Target, a BON domain-containing protein from a Dehalococcoidia bacterium: MLEVEIRVMGHVNRDWSNMFGDLAITHKMDGSTTLSGSVRDQSELRGVLSALADLGLDLISVNTKTKSNANILHEGGD

Starting binder, a nanobody: EVQLVESGGGLVQPGGSLRLSCTTSTSLSSINLVGWYRQAPGKQRELVASILRSGRTGYADSMKGRFTISRDNARNTVFLEMNNLTTEDTAVYYCNAVLLGPSGPLEEYWGQGTQVTVSS

This is the structural model for those sequences.
């Protein structure tokens, strides 16, 4: 599982959430949208990013953390 | 401006099939997302299926396996194939187009809808 936070400039309709990994969609006052939650793996993350690219919205940031993955260093203080 | 014309609705018996069409007034390849929504009497409008410019699709959980959305850029048309229909599928079905303007936010456009009635 990957914890992700994706920010794009523009409004992403909550109706479309199952195209975006069923991530939580939060609209910000500055006109940006945050998609946050968990995805299964890197392939799902790339699928979500691809779908957002199809909307043509500017990508502001992508932040990820690996949850309970024995092959990746655990970050203290998460 | 994008204009959308739905067609293919009608009366069908339970277990039957229909194919809805949504024809766009502009090139379909320039539209970022097309969705099908439905609204039954007394209920909120709900998304049924959507298709992105790339061909990636999404479906409401209750529609998986029975409904298929597809696109034909040459005919500027998005289809919704509906199989194994039940009376609970009775609704007005609306086509929705979403596109990014050159300098603005995403803009949404709607058709006038097509009635689907499932009745024995």
């Amino acid at each position: 599982m990957l914890e992700v936070e994706i920010r794009v400039m523009g409004h992403v309709n909550r109706d479309w959430s199952n195209m975006f990994g069923d991530l939580a969609i939060t609209h910000k006052m500055d006109g940006s949208t945050t998609l946050s939650g968990s995805v299964r793996d890197q392939s799902e993350l790339r699928g979500v990013l691809s779908a957002l690219a199809d909307l043509g919205l500017d990508l502001i940031s992508v932040n990820t953390k690996t949850k309970s993955n024995a092959n990746i260093l655990h970050e203290g203080g998460d | 401006e994008v204009q959308l014309v739905e067609s293919g609705g009608g009366l069908v018996q339970p277990g039957g099939s229909l194919r809805l069409s949504c024809t766009t007034s502009t090139s379909l390849s320039s539209i970022n997302l097309v969705g099908w929504y439905r609204q039954a009497p007394g209920k909120q409008r709900e998304l049924v299926a959507s298709i992105l410019r790339s061909g990636r699709t999404g479906y409401a959980d209750s529609m998986k396996g029975r409904f298929t959305i597809s696109r034909d850029n040459a005919r500027n048309t998005v289809f919704l194939e509906m199989n194994n229909l039940t009376t609970e599928d009775t609704a007005v079905y609306y086509c929705n187009a979403v596109l990014l303007g050159p300098s603005g936010p995403l803009e949404e456009y709607w058709g006038q809808g097509t009635q689907v009635t499932v009745s024995s």

The site combines the target's helical residues Asn18, Met19, Ala51, Asp54 and Leu55 with loop residues including Asp15, Trp16, Gly56 and Leu57. The nanobody meets it with all three CDR loops and some framework. Numbering is sequential along each chain, not an antibody scheme. All structures and outcomes here are computed, with no experimental check.

## Variant 1: positions 33 and 50

The binder edits are leucine 33 to valine and serine 50 to lysine. In CDR1, Leu33 rests against target Trp16 and Leu55, while Ser50 in CDR2 grazes target Met19. The pair is predicted to destabilize the complex severely, and no reliable placement emerges. Valine may fall short of the hydrophobic patch, or lysine may bury a charge beside it.

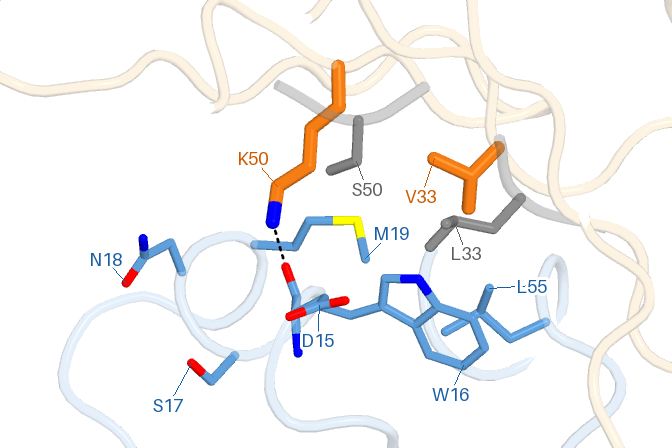
Serine 50 to lysine and leucine 33 to valine near target Trp16, Met19 and Leu55, with old side chains gray, new ones orange and target residues blue. The close-ups each come from a single predicted structure, whose polar contacts are dashed; the text follows the consensus of the predictions, so the two can differ.

## Variant 2: positions 32 and 50

Asparagine 32 goes to tyrosine and serine 50 to aspartate. Asn32, in CDR1, hydrogen-bonds to the target backbone at Asp54 and Leu55; Ser50 skims target Met19. By the model, this variant is far less likely to bind. Its pose is uncertain, but lost backbone bonds or a charge near methionine could be responsible.

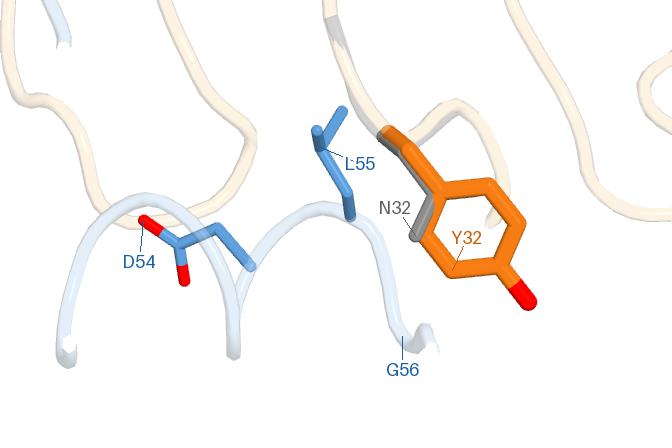
Asparagine 32 to tyrosine, overlaid on the earlier pose, beside target Asp54, Leu55 and Gly56.

## Variant 3: positions 50 and 59

Serine 50, at the edge of target Met19, becomes tyrosine. Tyrosine 59, whose backbone in CDR2 bonds to target Asn18, becomes arginine. The modelled interaction gets weaker. Tyr50 settles against Met19, but Arg59 only brushes Asn18, and binder Arg56 leaves target Gly47 and Ala51. The edits may displace CDR2.

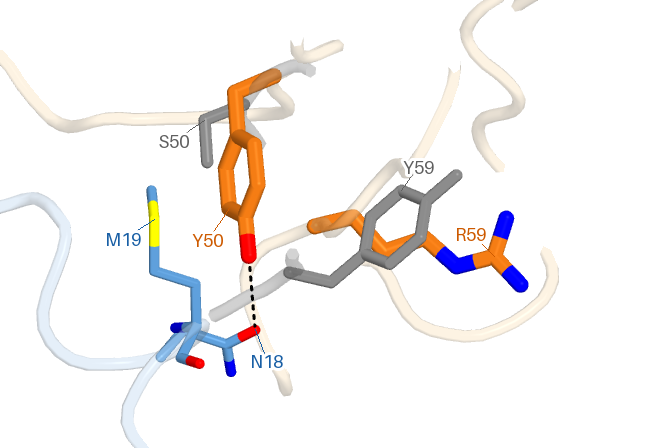
Serine 50 to tyrosine and tyrosine 59 to arginine, with target Asn18 and Met19.

## Variant 4: positions 52 and 54

In CDR2, leucine 52 changes to glutamate and serine 54 to asparagine. Leu52 nestles among target Met19, Ala51, Asp54 and Leu55, and Ser54 hydrogen-bonds to that aspartate. Predicted affinity decreases sharply, leaving no trustworthy pose. A carboxylate probably suits this greasy, acid-edged pocket poorly, though Asn54 may contribute.

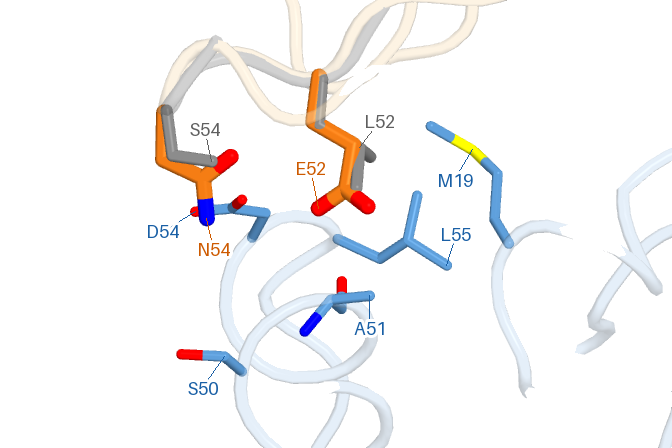
Leucine 52 to glutamate and serine 54 to asparagine, overlaid on the earlier pose, near target Met19, Ala51, Asp54 and Leu55.

## Variant 5: positions 59 and 106

This variant takes tyrosine 59 to serine and leucine 106 to glycine. Tyr59 makes the backbone bond to target Asn18, and Leu106 in CDR3 lies against target Trp16 and Leu57. The edits are predicted to diminish binding greatly. The model cannot settle on a placement, plausibly because glycine leaves a hydrophobic patch uncovered.

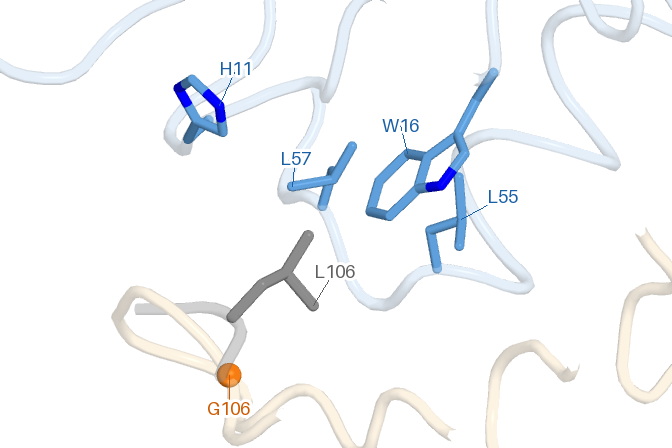
Leucine 106 to glycine, with target Trp16, Leu55 and Leu57.

## Variant 6: positions 58 and 105

Glycine 58 becomes serine and proline 105 becomes tyrosine. Gly58 in CDR2 lightly touches target Asn18 and Met19; Pro105 in CDR3 has no lasting contact. Predicted affinity increases, making this the incumbent. Ser58 sits against Met19 and bonds to its backbone, although binder Arg56 loses target Ala51. Tyr105 makes no lasting contact either, so filling space at 58 is the likelier cause, though it is not isolated.

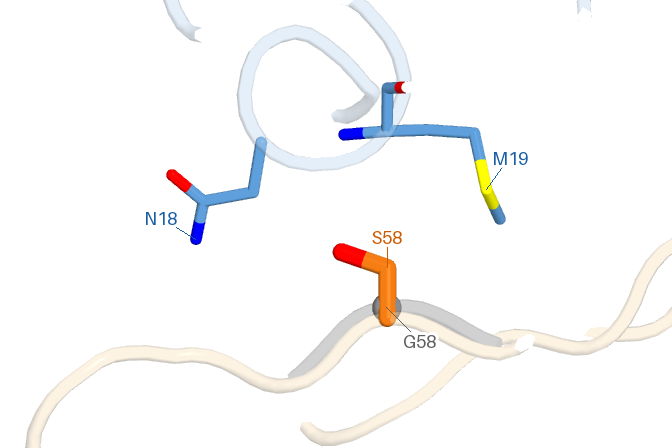
Glycine 58 to serine, beside target Asn18 and Met19.

## Variant 7: positions 32 and 59

The edits are asparagine 32 to phenylalanine and tyrosine 59 to phenylalanine. Asn32 bonds to the backbone of target Asp54 and touches Leu55, while Tyr59 holds target Asn18 through its backbone. The modelled interaction gets much weaker, with no dependable pose. Phenylalanine could keep the bond at 59 but cannot replace asparagine's amide, so suspicion falls on 32.

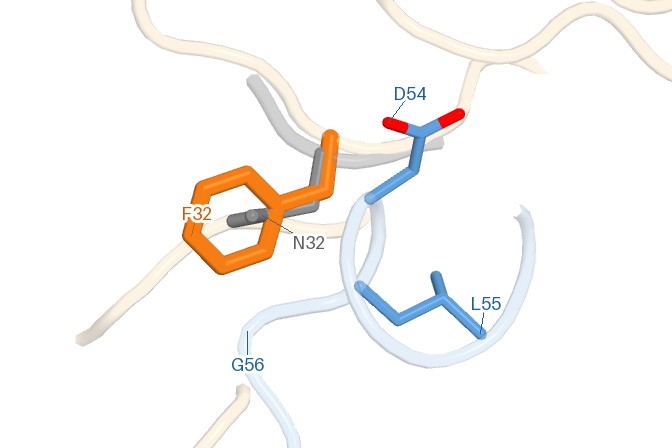
Asparagine 32 to phenylalanine, near target Asp54, Leu55 and Gly56.

## Variant 8: positions 58 and 104

Serine 58, bonded to the backbone of target Met19, goes to alanine. Glycine 104 in CDR3, which grazes target Leu57, goes to asparagine. The pair is predicted to stabilize the complex and is carried forward. Ala58 fits against target Asn18 and Met19, and Asn104 bonds to the backbone of target Met9. A small side chain seems sufficient at 58, and CDR3 may benefit from its new anchor.

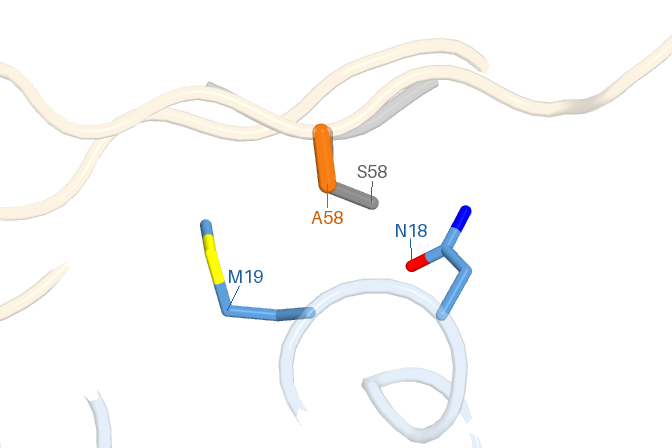
Serine 58 to alanine, with target Asn18 and Met19.

## Variant 9: positions 98 and 106

Within CDR3, valine 98 becomes alanine and leucine 106 becomes phenylalanine. Both old residues contact target Trp16, and Leu106 also meets Leu55 and Leu57. By the model, the variant is more likely to bind, and it becomes the incumbent. The new residues keep those partners. Binder Leu100 now reaches target Leu57, Tyr105 rests on target His11, and Asn104 pairs backbone to backbone with His11. Trimming one side chain while enlarging the other may seat the loop better.

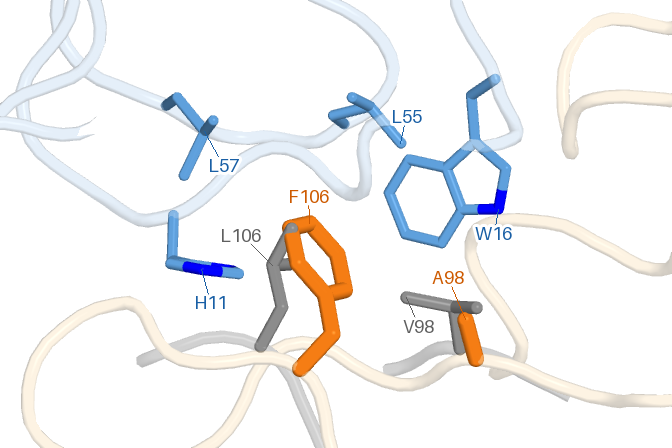
Leucine 106 to phenylalanine and valine 98 to alanine, near target His11, Trp16, Leu55 and Leu57.

## Variant 10: positions 29 and 30

Serine 29 changes to phenylalanine and serine 30 to asparagine. Neither CDR1 serine has a persistent target contact. Predicted affinity is essentially unchanged, and the incumbent stays. The replacements also remain clear of the target, which probably explains the indifference.

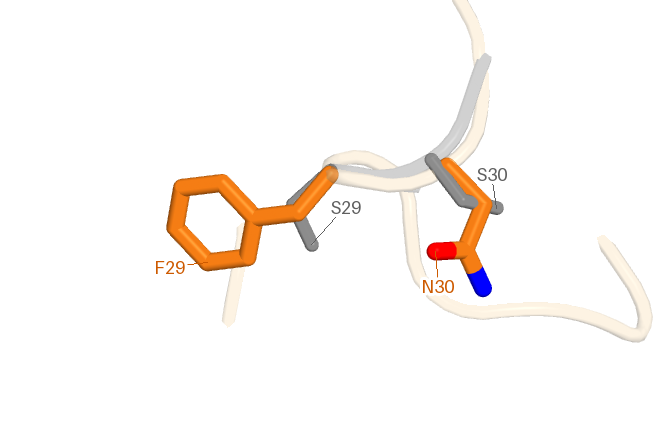
Serine 29 to phenylalanine and serine 30 to asparagine, with no target residue close enough to draw.

## Variant 11: positions 52 and 108

Leucine 52, in the pocket by target Met19 and Leu55, goes to tyrosine. Glutamate 108 in CDR3, bonded to target Asn13, goes to methionine. This is predicted to destabilize the complex substantially. Tyr52 keeps the pocket contacts, and Met108 trades Asn13 for target Trp16. Framework Tyr37 switches from target Asp15 to Trp16, and binder Arg56 loses Met19. The larger ring may push the nanobody out of position.

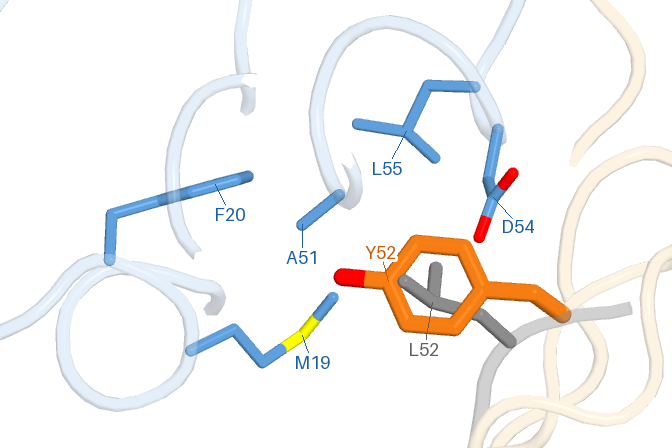
Leucine 52 to tyrosine, among target Met19, Ala51, Asp54 and Leu55.

## Variant 12: positions 103 and 108

Serine 103, a CDR3 residue free of the target, becomes asparagine, and glutamate 108, the partner of target Asn13, becomes glutamine. The modelled interaction holds about level, and neither edit is kept. Asn103 stays free and Gln108 only skims Asn13, suggesting that this hydrogen bond contributes little.

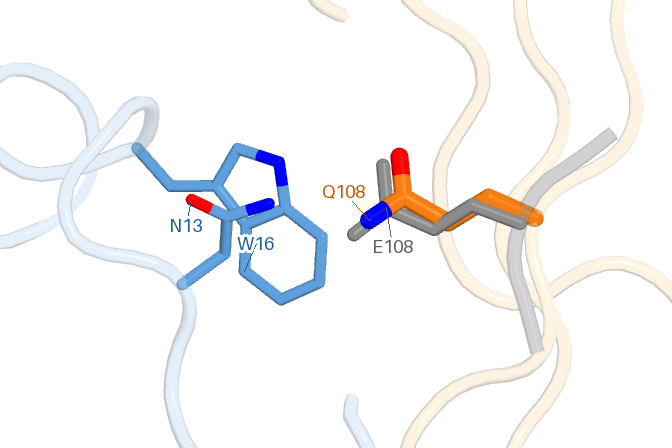
Glutamate 108 to glutamine, near target Asn13 and Trp16.

## Variant 13: positions 30 and 103

The edits are serine 30 to asparagine and serine 103 to asparagine, both at positions without lasting target contact. The variant is about as likely to bind as the incumbent, by the model, and is set aside. Neither asparagine finds a steady partner.

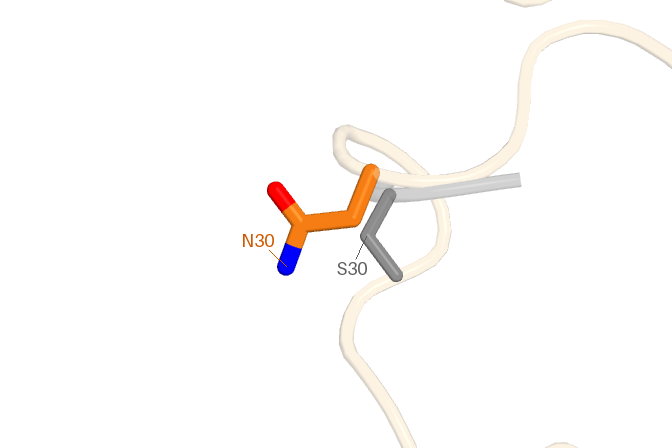
Serine 30 to asparagine, with no target residue within drawing range.

## Variant 14: positions 56 and 104

Arginine 56 goes to tyrosine and asparagine 104 returns to glycine. Arg56 in CDR2 leans on target Met19 and Ala51; Asn104 touches target Gly10 and pairs with the His11 backbone. Predicted affinity decreases. Tyr56 retains only Met19, Gly104 keeps the backbone bond but loses Gly10, and binder Tyr37 no longer packs against target Asp15. Thinner packing at either edited position could explain the decline.

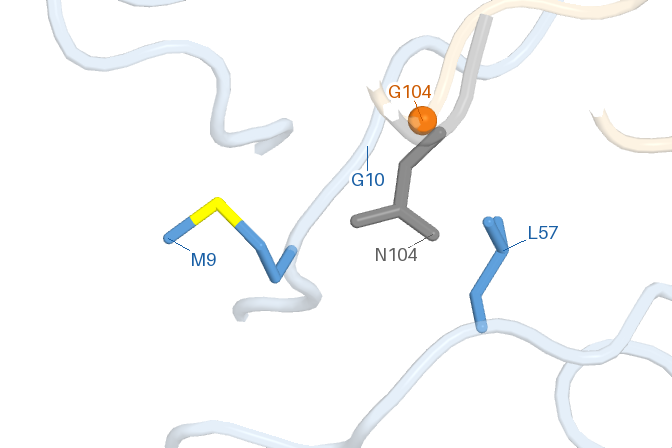
Asparagine 104 to glycine, with target Met9, Gly10 and Leu57.

## Variant 15: positions 58 and 100

Alanine 58, against target Asn18 and Met19, becomes phenylalanine. Leucine 100, covering target Gly56 and Leu57 from CDR3, becomes threonine. Together they are predicted to diminish binding steeply. Phe58 keeps the same neighbors, and Thr100 bonds to the backbone of target Leu55. In the framework, Tyr37 loses its bond to target Asp15 and Leu47 leaves target Trp16. Bulk at 58 may pry the framework away, or the leucine's packing may be missed.

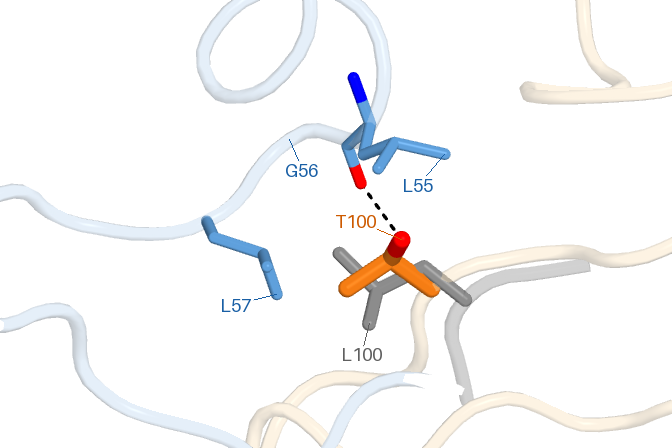
Leucine 100 to threonine, beside target Leu55, Gly56 and Leu57.

## Variant 16: positions 59 and 98

Tyrosine 59, backbone-bonded to target Asn18, changes to asparagine, and alanine 98, against target Trp16, changes to tryptophan. The modelled interaction gets far weaker. Both contacts survive, but binder Asn104 and Glu108 lose their bonds to target His11 and Asn13. Tryptophan may crowd CDR3 out of place.

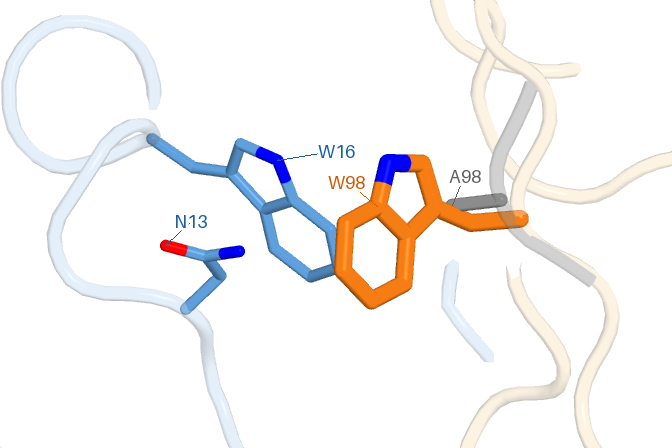
Alanine 98 to tryptophan, near target Asn13 and Trp16.

## What the target favors

The best design overall is variant 9: EVQLVESGGGLVQPGGSLRLSCTTSTSLSSINLVGWYRQAPGKQRELVASILRSGRTAYADSMKGRFTISRDNARNTVFLEMNNLTTEDTAVYYCNAALLGPSNYFEEYWGQGTQVTVSS

It carries Ala58, Ala98, Asn104, Tyr105 and Phe106. Its interface is modelled with confidence, and it is predicted to bind far better than the starting nanobody.

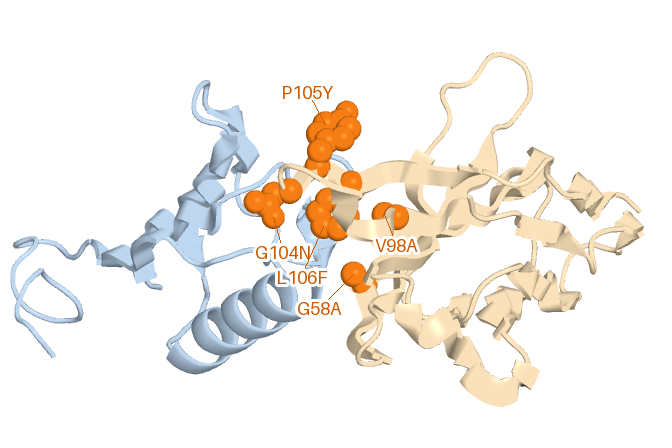
The final complex, with the target pale blue, the binder pale orange and side chains that differ from the start as orange spheres.

Because edits come in pairs, preferences at single positions are inferences. The predictions favor hydrophobic cover over target Trp16, Met19, Leu55 and Leu57, supplied by binder Leu33, Leu52, Leu100 and Phe106, with small side chains at 58 and 98. Polar contacts surround this core: binder Asn32 to the target's Leu55 backbone, Tyr37 to Asp15, Ser54 to Asp54, and the backbones of Tyr59 and Asn104 to Asn18 and His11. Every variant replacing Tyr59 fares worse, though its backbone bond does not explain why.

The predictions argue against charge at binder positions 50 and 52, aromatic rings at 32, 52, 58 and 98, and stripping away hydrophobic bulk at 33, 100 or 106. Positions 29, 30 and 103 tolerate the edits tried, with no predicted gain.